User: The target is ribosome-binding factor A from Thermotogae.

Target sequence: MAQYRREMLESEMKKLITQGFSQLKDPRLKDKFIDINMVRLSKDKSYLDVYVSSLDEDIDTIINILNNAKGMFRTLIAKNIKMFKVPEVRFHKDEGIEASIRINKLIEKIEKNEEGK

Starting minibinder: SVEAIEKIVDALIKELPGAPGLSPKFTKRATILLKRYLKQLKAATDPKEQQDKMPSLERLVAKTIERIAEAQ

Backbone model:
Amino acid sequence: MAQYRREMLESEMKKLITQGFSQLKDPRLKDKFIDINMVRLSKDKSYLDVYVSSLDEDIDTIINILNNAKGMFRTLIAKNIKMFKVPEVRFHKDEGIEASIRINKLIEKIEKNEEGK
Amino acid sequence: SVEAIEKIVDALIKELPGAPGLSPKFTKRATILLKRYLKQLKAATDPKEQQDKMPSLERLVAKTIERIAEAQ
């Protein structure tokens, strides 16, 4: 079915993009943990949206670097997966992780104020 | 196995707050990621989803251990 084929393509592309991280030579990525939480292929296969998690606080910088390299990732997909239409790759930060970090910082501020009394 | 990696994650979460040389910002971010990734793995009912999530958690665990060791 179309759902099964889409999921198989998404899984293959996730693996390829993950492998492609080792080809990035930007020194700002050295020693960083960069992981793909989820990928989504659009219905018309024009876009592959890639949602990234990191141990590192400079996630916006990481996302910018990855998006500047989107051509390399598109080429990697084109060379390794036969598709009628090769999607444009778009990198996004995982907002669930970032929201959790913001909430924890808020809880800490509340607890610190309680201790200061 | 899921049981084995859960024990490792639980141990890491206990160790992180007191680990010398690590910033509170890092230890809290690492704890949030570890908990979230473990939760995703345990909630996965589809074997394919488990196969996708296990390597990600293994890499996260390995990197966290590396950062703890490097900070000493």

Every structure and binding outcome here is a computed prediction, with no measured affinity behind it.

Assume L33P is introduced into the binder. Is binding predicted to drop?

Advisor: Yes, it is predicted to drop sharply. L33, in the binder's second helix, rests against the target's F33, L55 and I97. With proline there, the binder has no reliable placement. Proline lacks a backbone NH, so it probably disrupts the helix as well as this hydrophobic contact.

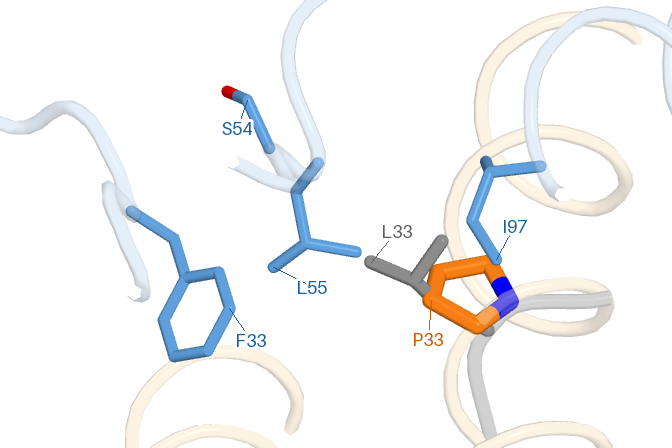
L33P laid onto the earlier design's pose near target F33, L55 and I97, with the old side chain gray, the new one orange and target residues blue. Only one of the repeated predictions is pictured each time, with dashes for its possible hydrogen bonds; a bond that most other predictions lack is treated as absent in the text.

User: Label the variant with F26K and K53R as a predicted gain, loss or neutral for binding.

Advisor: A predicted gain, making it the incumbent. In helix 2, F26 lies against target L55, whereas K26 only grazes target E57. In helix 3, K53 hydrogen-bonds to target N37, which R53 merely brushes. Binder D52 gains a hydrogen bond to target S11. Both substituted positions lose contact, so the contacts explain little, and neither substitution can take the credit.

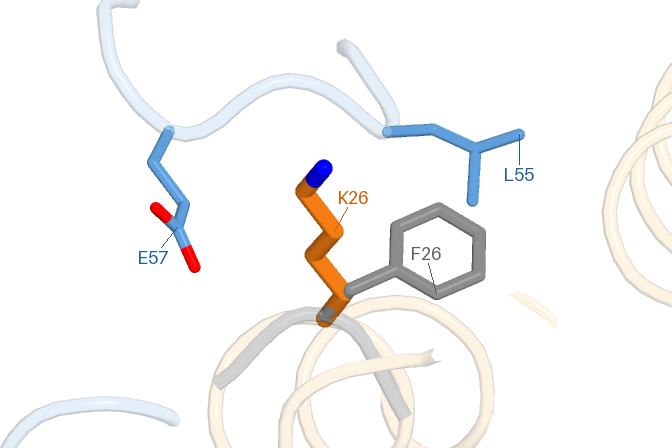
F26K beside target L55 and E57.

User: Rank Y37R with S56R against the incumbent: which is predicted to bind more strongly?

Advisor: The incumbent, by a wide margin. Binder Y37, in helix 2, lies against target D35 and S53, and both it and helix 3's S56 hydrogen-bond to D35. The variant cannot be placed with confidence. Arginine can pair with aspartate, but these long side chains may crowd the site and repel binder R59, already paired with D35.

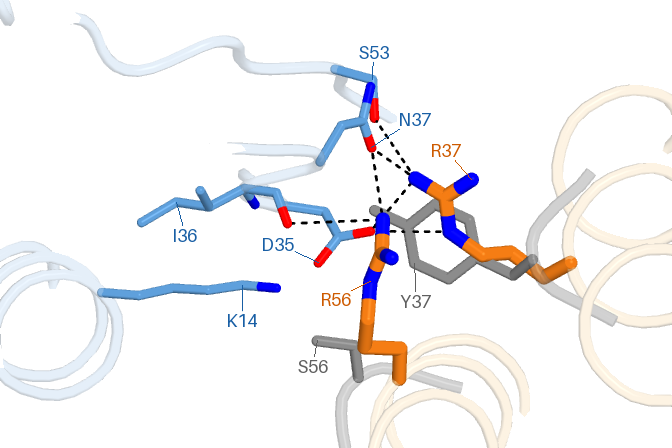
Y37R and S56R near target K14, D35, N37 and S53.

User: Say whether R29N with A30Y is expected to hurt or help binding.

Advisor: It is expected to hurt badly. Binder R29, in helix 2, hydrogen-bonds to the backbone of target S54 and D56, forms a salt bridge with E98 and lies along L55, D56, E57 and I101. The shorter, neutral asparagine keeps only glancing contacts, although Y30 now meets target L55. Losing the arginine's network is a likely cause, but the tyrosine may contribute.

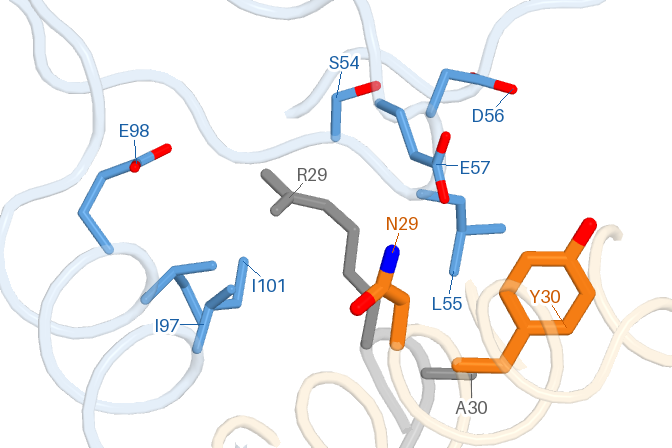
R29N and A30Y among target S54, L55, D56, E98 and I101.

User: How does K26R stack up against the incumbent on predicted binding?

Advisor: Roughly level, so K26 stays. Arginine replaces a faint contact with target E57 by a salt bridge to target D56. That bridge may add little because water competes well for exposed charges.

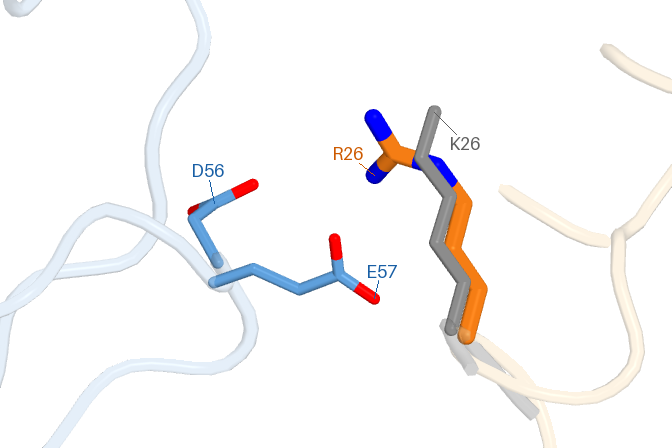
K26R beside target D56 and E57.

User: Assume I8E, K26F and L33V go in together. Is binding predicted to drop?

Advisor: No, it is predicted to rise, and this becomes the incumbent. Position 8, in helix 1, has no lasting target contact either way. The restored F26 again covers target L55. V33 keeps leucine's contact with target I97 but gives up F33 and L55. Elsewhere, binder R36 settles against target D94, and binder K63 hydrogen-bonds to the backbone of target D31. A smaller residue at 33 may let its neighbors seat better, though no substitution is isolated here.

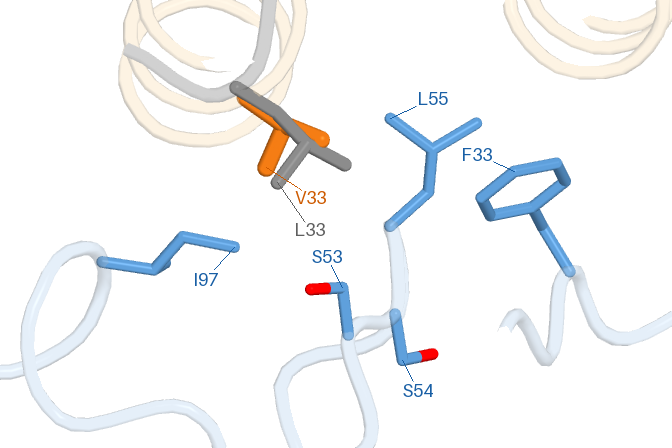
L33V near target F33, L55 and I97.

User: Is K28H with D52K a predicted gain, loss or neutral?

Advisor: A predicted loss. Binder K28, in helix 2, forms a salt bridge with target E108, whereas histidine touches and hydrogen-bonds to target N104. Position 52, in helix 3, only skims target S11 with either charge. The lost bridge is the more visible explanation, but the charge reversal could also matter.

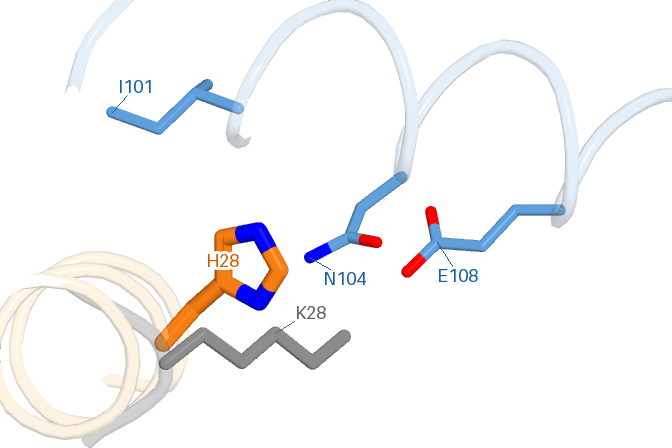
K28H near target I101, N104 and E108.

User: Which is predicted to bind more strongly, V33I or the incumbent?

Advisor: The incumbent appears stronger. Isoleucine reaches target L55 as well as I97, but binder I32 loses its contact with I97, and binder R36 fits less closely against target D94. The added bulk seems to displace its neighbors, consistent with valine suiting this spot.

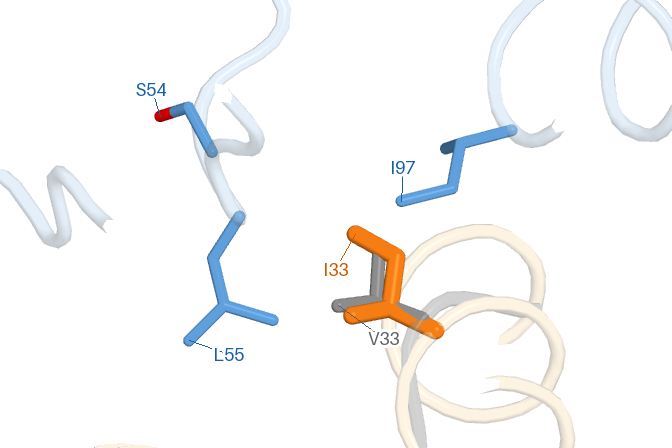
V33I beside target S54, L55 and I97.

User: Is K28N with Q40L expected to hurt or help binding?

Advisor: It is expected to hurt. Like histidine, N28 trades the salt bridge with target E108 for a hydrogen bond to target N104. Farther along helix 2, leucine cannot make Q40's hydrogen bond to target N37, and binder R36 loses close contact with target D94 and G96. Both replacements of K28 point to the value of its charge, though neither comes alone.

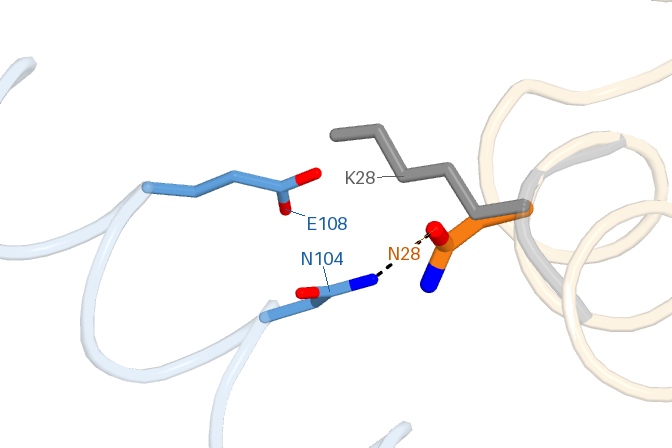
K28N beside target N104 and E108.

User: How does the combination of I32L, Y37S and Q40N stack up in the predictions?

Advisor: Far behind the incumbent. Binder I32 nestles against target I97, S100 and I101, while leucine keeps only S100. S37 gives up tyrosine's ring contacts and hydrogen bonds with target D35 and S53, and the shorter N40 hardly reaches target N37. Binder R59 also leaves its salt bridge with D35 and lies against target F33. With so much of helix 2 loosened, the blame cannot be divided.

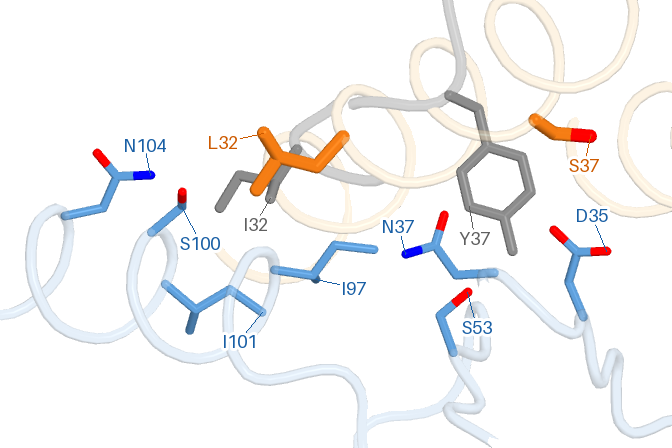
I32L and Y37S near target D35, S53, I97, S100 and I101.

User: Assume A30L and S56N are introduced. Is binding predicted to drop?

Advisor: Yes, it is predicted to drop steeply, despite new contacts. Binder L30 presses on target L55, which alanine only grazes, and binder N56 keeps a hydrogen bond to target D35 while adding bonds to K14 and the I36 backbone. However, binder I32, R36 and K63 lose contacts with target I97, D94 and D31, respectively. The larger side chains may shift the binder out of its best fit.

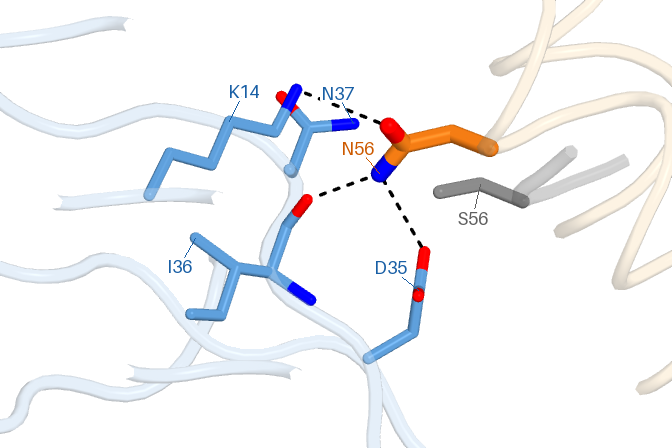
S56N near target K14, D35 and I36.

User: Label R29A with A30P and L60R as a predicted gain, loss or neutral.

Advisor: A large predicted loss, with no dependable binding arrangement. Alanine removes R29's polar network, proline at 30 probably strains helix 2, and arginine puts a charge where helix 3's L60 meets the target's hydrophobic F33 and L55. Any of these could suffice.

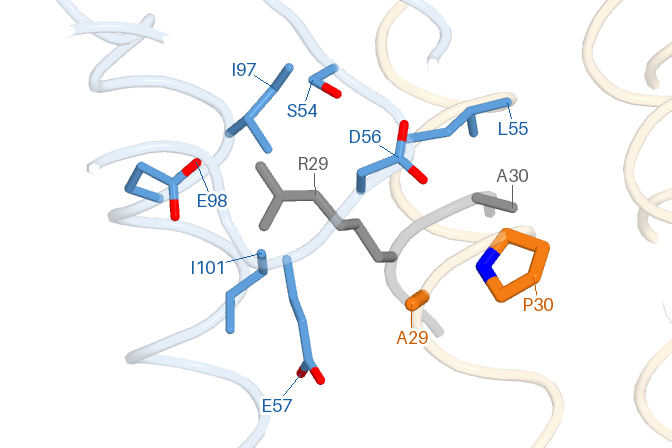
R29A and A30P laid onto the earlier design's pose near target S54, L55, D56 and E98.

User: Rank R36Y with Q40M and K48P against the incumbent on predicted binding.

Advisor: The incumbent is predicted to be far stronger, and the variant's position on the target is uncertain. Binder R36 lies along target D94, G96 and I97 and forms a salt bridge with D94, which tyrosine cannot do. Methionine is a poor stand-in for Q40's hydrogen bond to target N37. Binder K48 scarcely contacts target S11, but proline there could disturb helix 3.

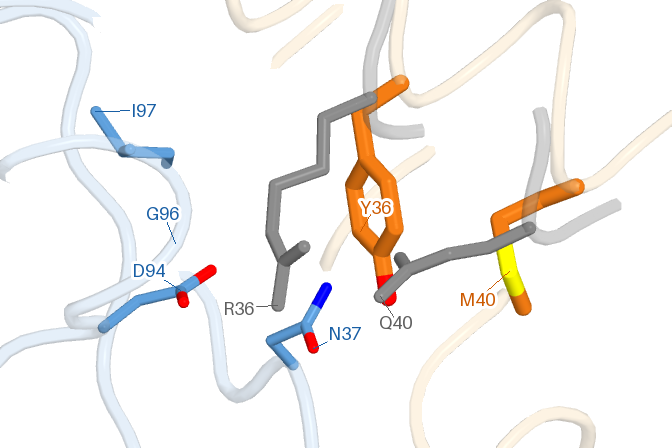
R36Y and Q40M laid onto the earlier design's pose near target N37, D94, G96 and I97.

User: Are A30I, R53P and R59L together expected to hurt or help?

Advisor: They are expected to hurt severely, leaving no trustworthy model of the complex. Leucine removes R59's salt bridge with target D35. Binder R53 has little contact with target N37 to lose, but proline may kink helix 3. Isoleucine adds bulk beside target L55. Every replacement of A30 so far accompanies a large predicted loss, though always alongside other substitutions.

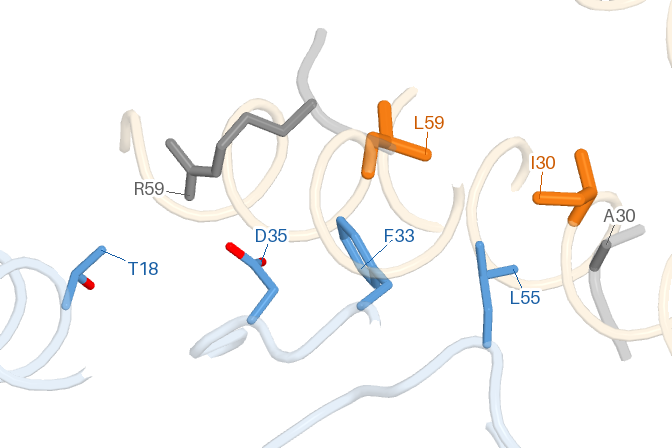
R59L and A30I laid onto the earlier design's pose near target F33, D35 and L55.

User: How does Y37H stack up against the incumbent on predicted binding?

Advisor: Behind it. Histidine keeps a hydrogen bond to target D35, but loses the one to target S53 and tyrosine's snug contact with both. A smaller, more polar ring apparently covers this strand surface less well.

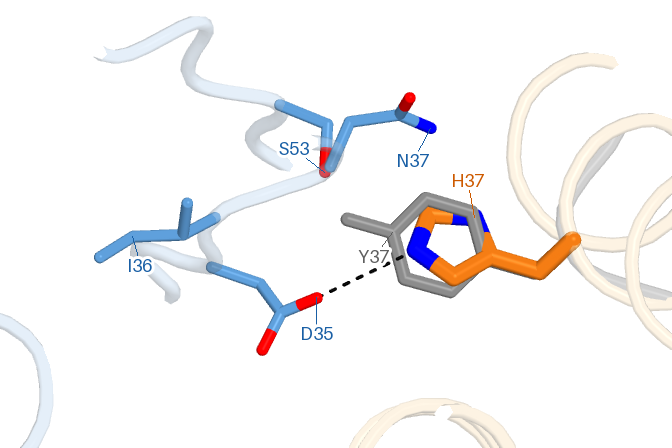
Y37H beside target D35 and S53.

User: Assume Y37F and K63F are introduced. Is binding predicted to drop?

Advisor: No, it is predicted to stay about level, so the incumbent stands. Binder F37 loses tyrosine's hydrogen bonds but keeps its ring against target D35 and S53 and also reaches target F33. In helix 3, F63 spreads over target D31, K32, F33 and L55 but lacks lysine's hydrogen bond to the D31 backbone. Binder R67 loses its salt bridge with target D56. The substitutions could be individually neutral or could cancel.

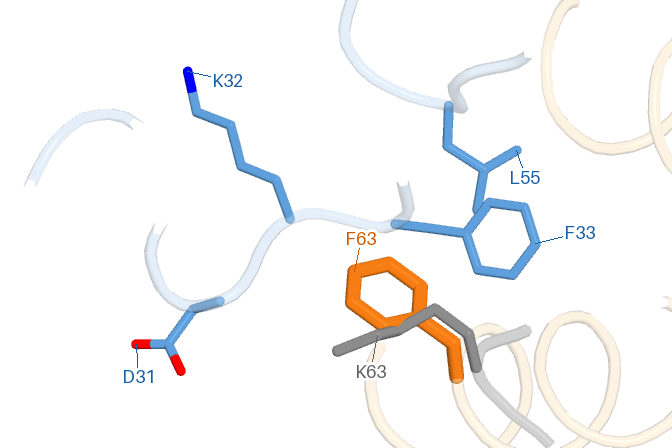
K63F near target D31, K32, F33 and L55.

User: Label Y37F alone as a predicted gain, loss or neutral.

Advisor: A predicted gain, and the new incumbent. Phenylalanine again lies against target F33, D35 and S53 without tyrosine's hydrogen bonds. Together with the histidine, serine and arginine variants, this suggests that a large hydrophobic ring matters more here than polar bonding. It also implies that K63F cancels the benefit in the previous step.

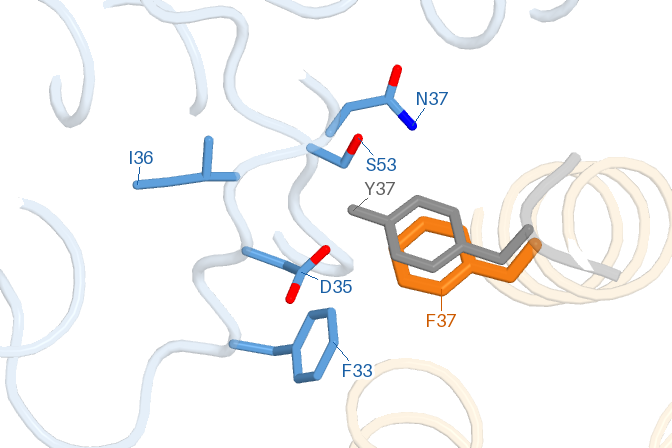
Y37F beside target F33, D35 and S53.

User: Which design is best overall, and what does this target want from a binder?

Advisor: This last incumbent is best, and is predicted to bind far better than the start. It carries I8E, L33V, Y37F and K53R, with position 26 back at phenylalanine.

Final sequence: SVEAIEKEVDALIKELPGAPGLSPKFTKRATIVLKRFLKQLKAATDPKEQQDRMPSLERLVAKTIERIAEAQ

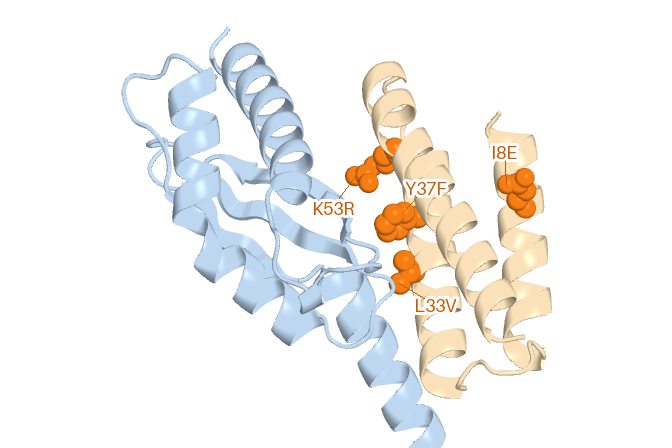
The final complex, with the target pale blue, the binder pale orange and side chains that differ from the start as orange spheres.

The predictions favor a closely fitted hydrophobic center on binder helices 2 and 3. Valine at 33 and isoleucine at 32 meet target I97, phenylalanine at 37 covers target F33, D35 and S53, and leucine at 60 meets target F33 and L55. Binder F26 also touches L55, though that position seems tolerant.

Around this center, they favor long, positive side chains facing the target's acidic residues: binder K28 with E108, R29 with E98 and the nearby backbone, R36 with D94, R59 with D35, K63 with the D31 backbone and R67 with D56. Binder Q40 and S56 supply hydrogen bonds to target N37 and D35. Most of these assignments rest on contacts and combined substitutions, so the evidence is most direct at 33 and 37.

The predictions argue against proline in these helices, isoleucine in place of V33, smaller or polar residues at 37 and removal of the established salt bridges. More tentatively, they disfavor bulk at 30 and 56 and phenylalanine at 63. An added contact is a poor guide when it comes at the expense of its neighbors.